# Side-chain swaps in a minibinder against a LytTR-type domain

An arginine stood in a loop of the target, offering a positive charge, a long aliphatic stem and a backbone open to hydrogen bonding. The target was a bacterial HTH LytTR-type domain-containing protein, possibly just one domain of it, and the binder was a helical miniprotein of 94 residues. Every structure and binding effect described here was computed, and none was measured.

Target sequence: MEYIESISDPRIFFRINRQMLINRNAVITIQPYFNRKVILELKVNSEEKAIVSRLKVSLFKEWLERK

Starting binder: GEEEEEEEEDLLSIEEFLRSPRGLKAFAKNVPYIMGGVSSKESERATLRLMDFFAKQAVKNGFAKKEAKKVIKKVKKYSPKMAKEVKKFFKKYA

Modelled complex:
């Protein structure tokens, strides 16, 4: 348990979909997106749209507020 | 359905994600999104721990030296200091 927590610090990292893992401080804006998803603007250019998957949206919003 | 299967994959932990070839390939592309948020000693240490685990899984899964160099180059763009550490991680597991 402790080892897993130390390698993927939940205060800092979040996997927004199956393709994208992000650092909390890389997020600039959060906007609604189709099908109850959310789209993010990131500090660094992304070749893919930074879309938070439907099942992760509630967790993502809570995660941002926990800071 | 197919969407449900993709959404279940979205629920995988970061550690489970990095144990798969797909996750390792995706992580290598995600380095800028991870490095772009490093702003403190705490975030630096957490990022290095994550990179250490990534390097271990990448070598176990046959990541080519060329691909490891691409990851190190991306890290170097943000922090030459951290890039040296990540290079050490890859050497450790090679």
């Amino acid at each position: 348990m402790e080892y897993i927590e130390s390698i993927s610090d939940p205060r800092i990292f979040f996997r927004i979909n199956r393709q994208m893992l992000i650092n909390r401080n890389a997020v600039i804006t959060i906007q609604p997106y189709f099908n109850r998803k959310v789209i993010l603007e990131l500090k660094v250019n992304s070749e893919e749209k930074a879309i938070v998957s439907r099942l992760k949206v509630s967790l993502f919003k809570e995660w941002l507020e926990r800071k | 359905g197919e969407e449900e299967e993709e959404e279940e994959e979205d629920l995988l932990s970061i550690e489970e994600f990095l144990r798969s070839p797909r996750g390792l390939k995706a992580f290598a592309k995600n380095v800028p999104y991870i490095m772009g948020g490093v702003s403190s000693k705490e975030s630096e240490r957490a990022t290095l721990r994550l990179m250490d685990f990534f390097a271990k899984q990448a070598v176990k899964n046959g990541f080519a030296k060329k691909e490891a160099k691409k990851v190190i180059k991306k890290v170097k763009k943000y922090s030459p200091k951290m890039a040296k550490e990540v290079k050490k991680f890859f050497k450790k597991y090679a």

That arginine, Arg18, faced the binder's first helix, as did the target's Arg15. The binder's third helix lay along the target strand from Met20 to Asn23, and its second and fourth helices reached target Ile7. Each step was compared with the parent sequence, meaning the best design up to that point.

## Step 1: F17T and E42Y

F17T with E42Y was a predicted downgrade to binding, and the pair was dropped. Binder Phe17 had rested against target Arg15, while binder Glu42 had formed a salt bridge with target Arg11, despite lying near the like-charged Asp9. The variant could not be placed on the target with confidence, so its contacts were unknown. Losing the aromatic ring, the charge pair or both may have been responsible.

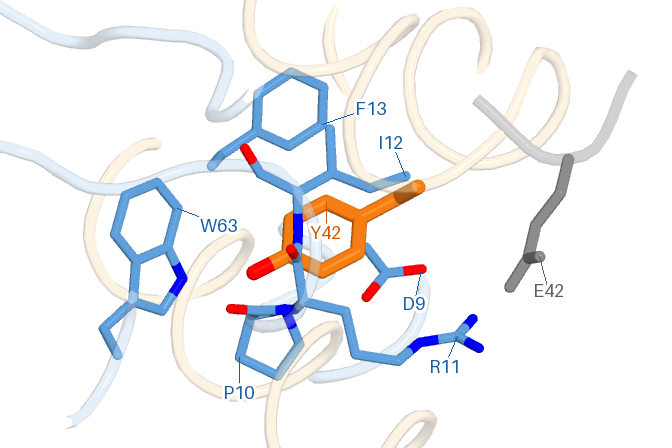
E42Y near target Asp9, Arg11 and Phe13, with the variant laid onto the earlier pose, the old side chain gray, the new one orange and target residues blue. Dashes in these pictures mark polar contacts in a single prediction; some don't hold up in repeat predictions, and the text doesn't count them.

## Step 2: E15L

The binder was altered by E15L, and its modelled grip stayed about the same. Binder Glu15 had touched target Ile7, and leucine reached Ile4 as well. A nonpolar side chain suits those isoleucines, but contacts elsewhere came and went, and the parent sequence was retained.

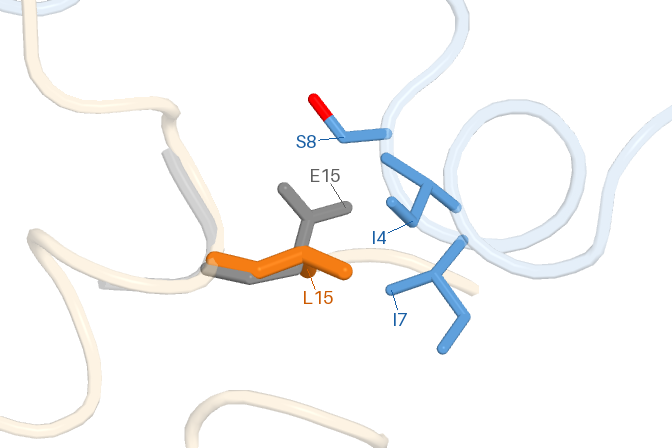
E15L beside target Ile4, Ile7 and Ser8.

## Step 3: L11A and S39E

L11A with S39E was a gain for predicted binding, and both swaps were carried forward. Binder Leu11 had only grazed target Arg15 and Lys56, and alanine made no lasting contact. In a binder loop, Ser39 had hydrogen-bonded to target Asn25, whereas the longer, negative glutamate formed a salt bridge with target Lys43. Binder Gly37 also gained a backbone hydrogen bond to target Asn23, while binder Leu12 lost its own to Arg15. Neither swap was tested alone, so the credit could not be divided.

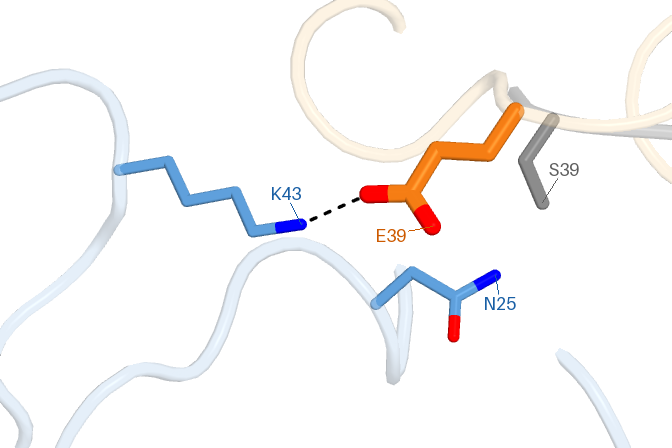
S39E with target Asn25 and Lys43.

## Step 4: N30S and S43D

With N30S and S43D present, the binder's hold was predicted to tighten, and this variant became the parent sequence. Binder Asn30 had hydrogen-bonded to the backbone of target Gln19 and leaned on Met20. Serine bonded to the backbones of both Gln19 and Leu21 and settled against Leu21, perhaps because a short hydroxyl side chain fitted closely beside the strand.

Binder Ser43 had just brushed target Ile12, whereas aspartate, a good acceptor for an amide, hydrogen-bonded to target Asn25. Either swap could have driven the improvement.

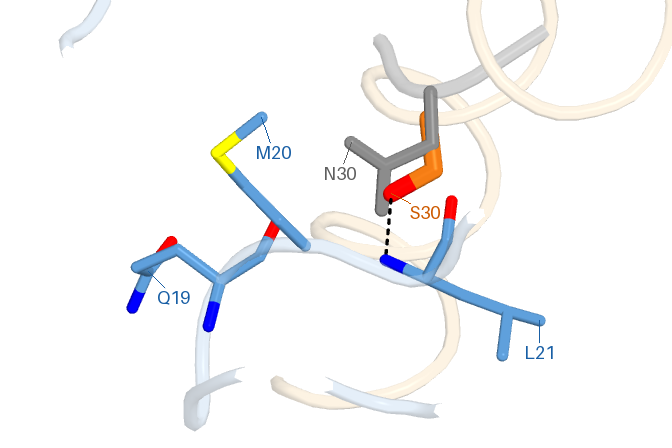
N30S alongside target Gln19, Met20 and Leu21.

## Step 5: S30N and E39Y

Given S30N and E39Y, the expected binding was diminished, and both were discarded. Asparagine at binder position 30 kept the hydrogen bonds to the target's Gln19 and Leu21 backbone and added contact with Met20. Binder Tyr39 lay against target Asn25, as glutamate had, but replaced the salt bridge to Lys43 with a hydrogen bond. Most contacts survived, so they explained the decline poorly; the extra bulk at either position was a possible cause.

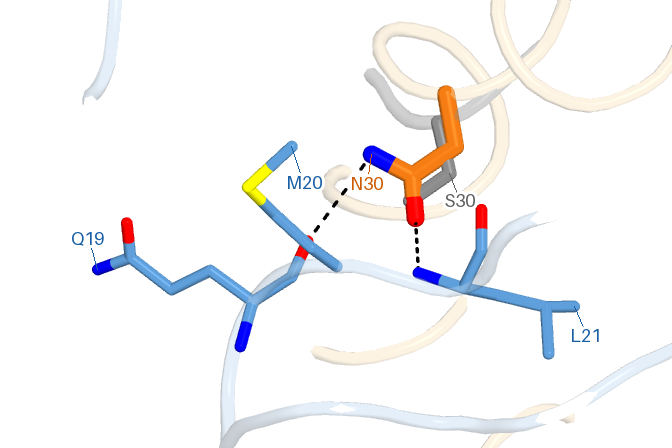
S30N beside target Gln19, Met20 and Leu21.

## Step 6: V59I

V59I counted as a neutral swap for computed binding and was not kept. Neither valine nor the slightly larger isoleucine, in the binder's fourth helix, made steady contact with the target.

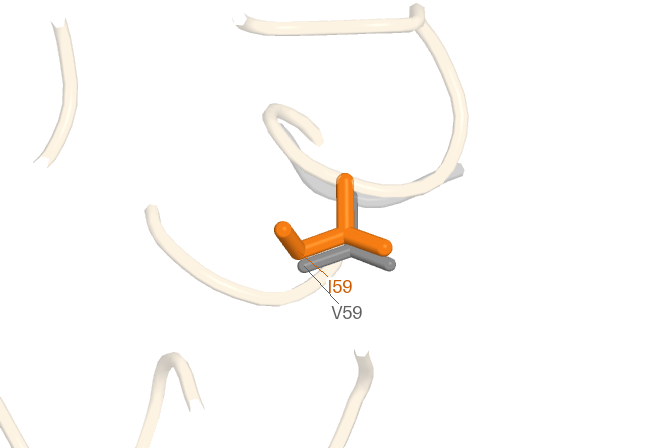
V59I, with no target residue near enough to draw.

## Step 7: F17W

The binder received F17W, and its predicted grip tightened. Phe17, in the binder's second helix, had lain against target Arg15 and Arg18. Tryptophan kept those contacts, extended to Leu21 and hydrogen-bonded to the backbone of Arg18. Its broad indole ring suits arginine side chains and carries an NH donor that phenylalanine lacks, which plausibly explained the gain. Trp17 joined the parent sequence.

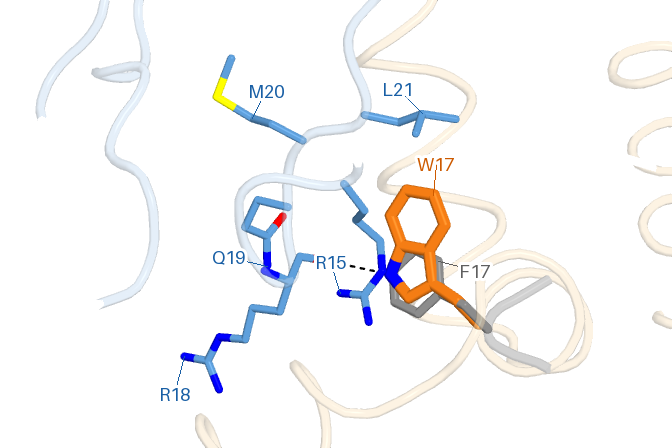
F17W among target Arg15, Arg18, Gln19, Met20 and Leu21.

## Step 8: K74R and Y78F

K74R with Y78F was about neutral for modelled binding, and the parent sequence stood. Both lay in the binder's fifth helix, where position 74 stayed clear of the target as either lysine or arginine. Phe78 met target Val44 as tyrosine had, suggesting that the ring was enough for this nonpolar contact.

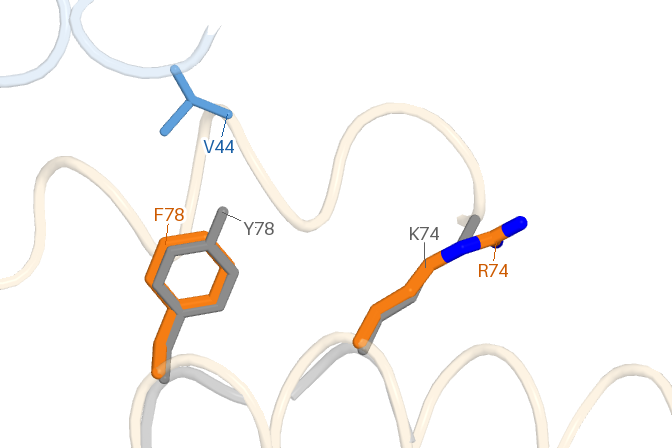
Y78F and K74R, with target Val44.

## Step 9: K29Q and E39K

With K29Q and E39K in place, the predicted hold stayed roughly level, and neither was adopted. Binder Lys29 had skimmed target Glu48, and glutamine had no regular partner. Binder Lys39 still lay against target Asn25 but put a positive charge beside Lys43 in place of the salt bridge. That this charge reversal was tolerated suggested the bridge was dispensable, unless K29Q had masked a cost.

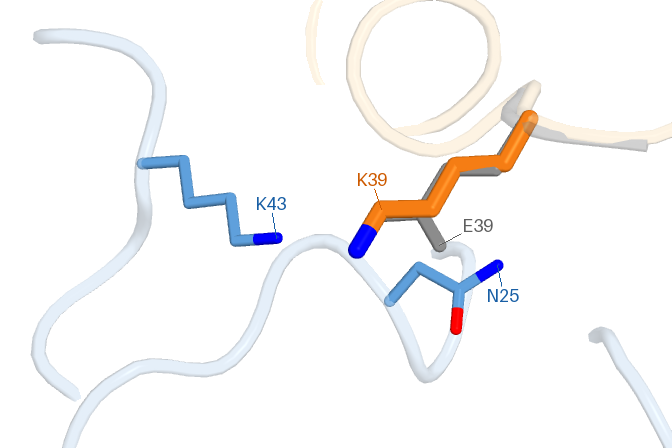
E39K near target Asn25 and Lys43.

## Step 10: Y78F

Given Y78F alone, the expected binding was essentially unaltered, so tyrosine stayed. Either ring touched target Val44, and the hydroxyl appeared to contribute little. Binder Ile34 gained contact with target Phe13, without evident benefit.

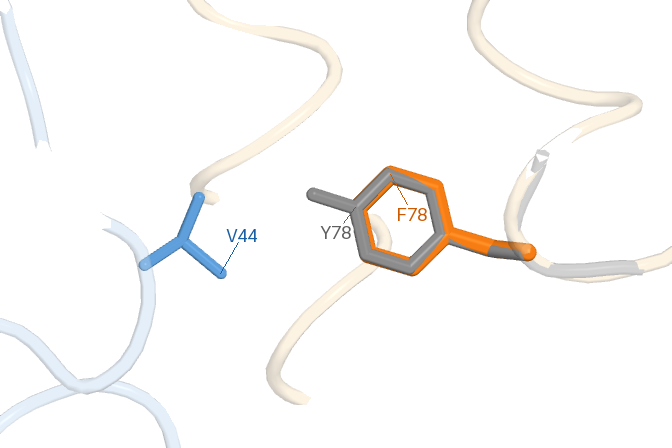
Y78F next to target Val44.

## Step 11: P21K and S30N

P21K with S30N amounted to a downgrade in predicted binding and was set aside. Binder position 21 had no steady target contact as proline or lysine. Binder Asn30 hydrogen-bonded to the target backbone at Gln19 and Leu21, but rested on Met20 where serine had rested on Leu21.

Both variants that restored asparagine had now fared worse, which pointed toward serine, although each carried another swap. Here, removing a proline could also have changed the start of the binder's third helix.

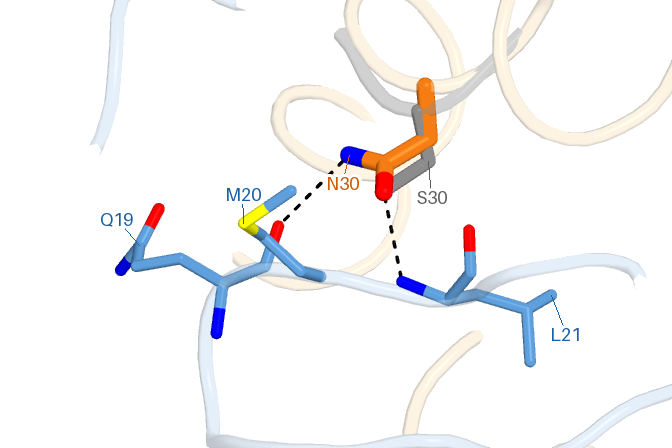
S30N with target Gln19, Met20 and Leu21.

## Step 12: G36S

The binder was changed by G36S, and its computed grip tightened, so the swap entered the parent sequence. Binder Gly36 had made only glancing contact with target Lys43 and Val44, and serine added an equally faint touch on Ala26. These contacts did not account for the gain. Replacing a flexible glycine may have steadied the third helix.

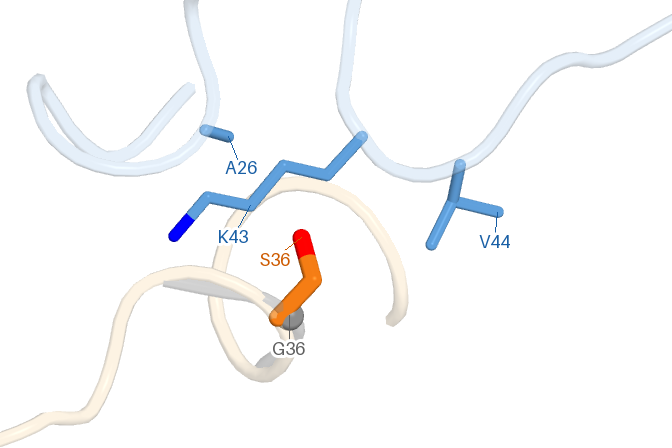
G36S near target Ala26, Lys43 and Val44.

## Step 13: F53Y and K73R

F53Y with K73R made little difference to predicted binding and was not carried forward. Binder position 53 sat against target Ile7 with either ring, and the added hydroxyl found no hydrogen-bond partner on the target. Binder position 73 remained outside the interface.

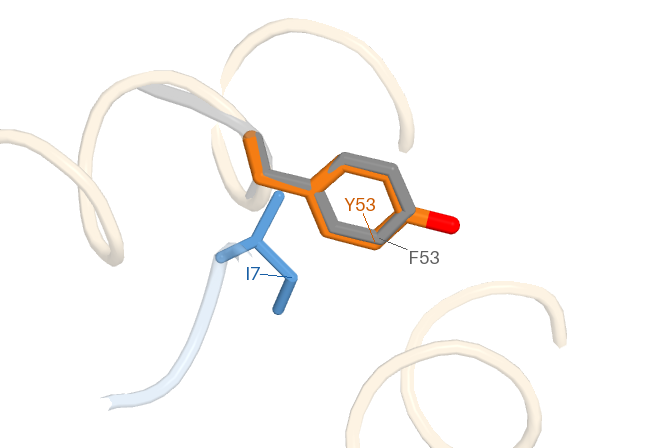
F53Y beside target Ile7.

## Step 14: V71M

With V71M present, the modelled hold was about the same, and valine was retained. Neither side chain engaged the target from the binder's fifth helix. Binder Ser30 lost its hydrogen bond to the backbone of target Gln19, at no clear cost.

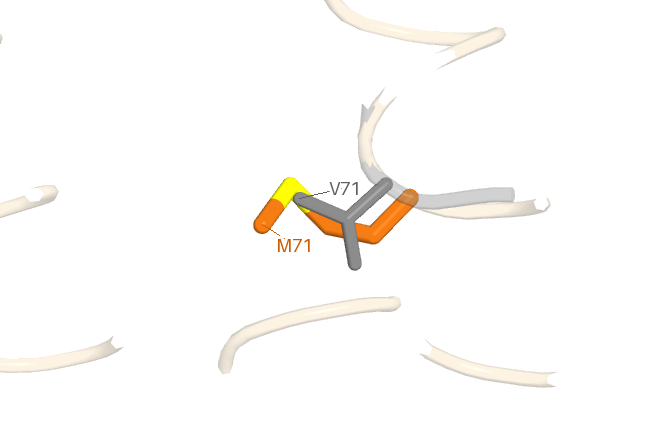
V71M, with no target residue within drawing range.

## Step 15: V71M and Y78F

Given V71M and Y78F together, the expected binding hardly moved, and the parent sequence remained. Binder Met71 again made no lasting contact, while Phe78 rested more fully on target Val44 than tyrosine had. Two individually neutral swaps stayed neutral in combination.

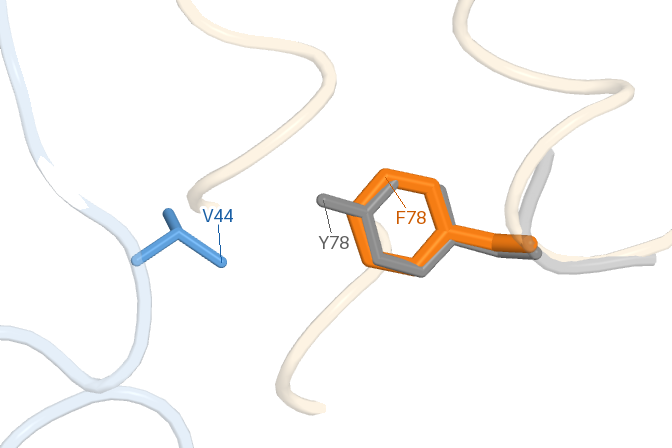
Y78F against target Val44.

## Step 16: E3G

E3G came out as a neutral swap for predicted binding and was left out. Near the start of the binder's first helix, neither glutamate nor glycine held any contact with the target.

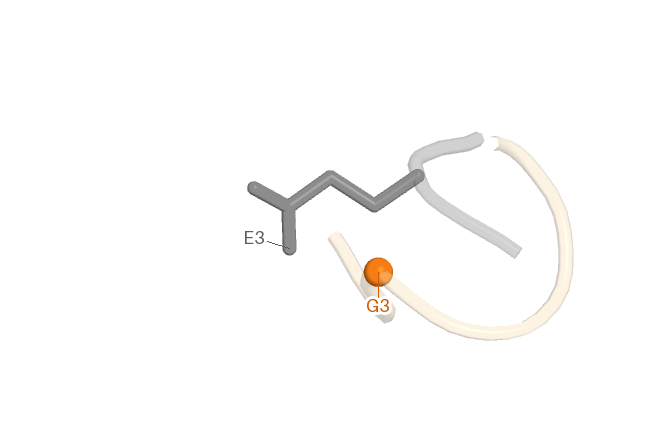
E3G, with the old binder laid onto the new pose and no target residue close enough to draw.

## The resulting design

The best design came from step 12 and carried L11A, F17W, N30S, G36S, S39E and S43D. Its predicted binding was far better than that of the starting binder, and its interface was modelled with confidence.

Final binder: GEEEEEEEEDALSIEEWLRSPRGLKAFAKSVPYIMSGVESKEDERATLRLMDFFAKQAVKNGFAKKEAKKVIKKVKKYSPKMAKEVKKFFKKYA

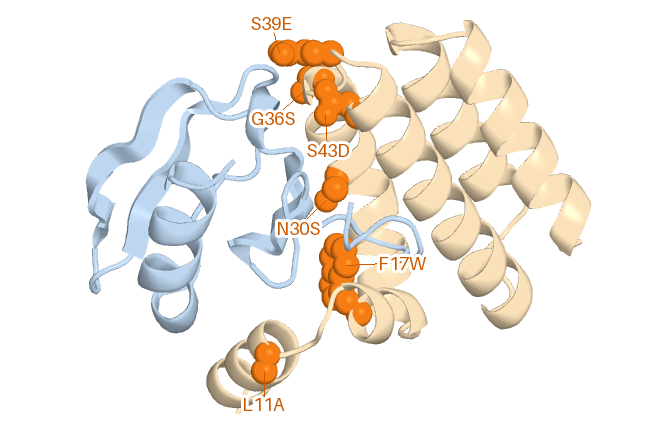
The whole final complex, with the target pale blue, the binder pale orange and side chains that differ from the start as orange spheres.

## What the predictions favored

Around target Arg15 and Arg18, the predictions favored a large aromatic hydrogen-bond donor at binder position 17, with tryptophan supported by a single swap. Acidic binder residues completed this region: Glu6 and Glu9 paired with target Arg18, Glu7 paired with Arg54, and Asp10 hydrogen-bonded to Ser53. None of these acids was varied.

Along the target strand, binder Tyr33 covered Met20, Ile22 and Leu42, while binder Ile14, Phe27 and Ile34 gathered around Leu21. Binder Leu50 and Phe53 supplied nonpolar surface for target Ile7. Serine was favored over glycine at binder position 36. A small hydroxyl at 30 and an aspartate at 43, facing target Asn25, were favored as a pair, whereas position 39 tolerated either charge.

The combinations to avoid were Thr17 with Tyr42, and Asn30 with either Tyr39 or Lys21. The swaps tried at binder positions 3, 59, 71, 73, 74 and 78, away from the interface or at its edge, offered no predicted benefit.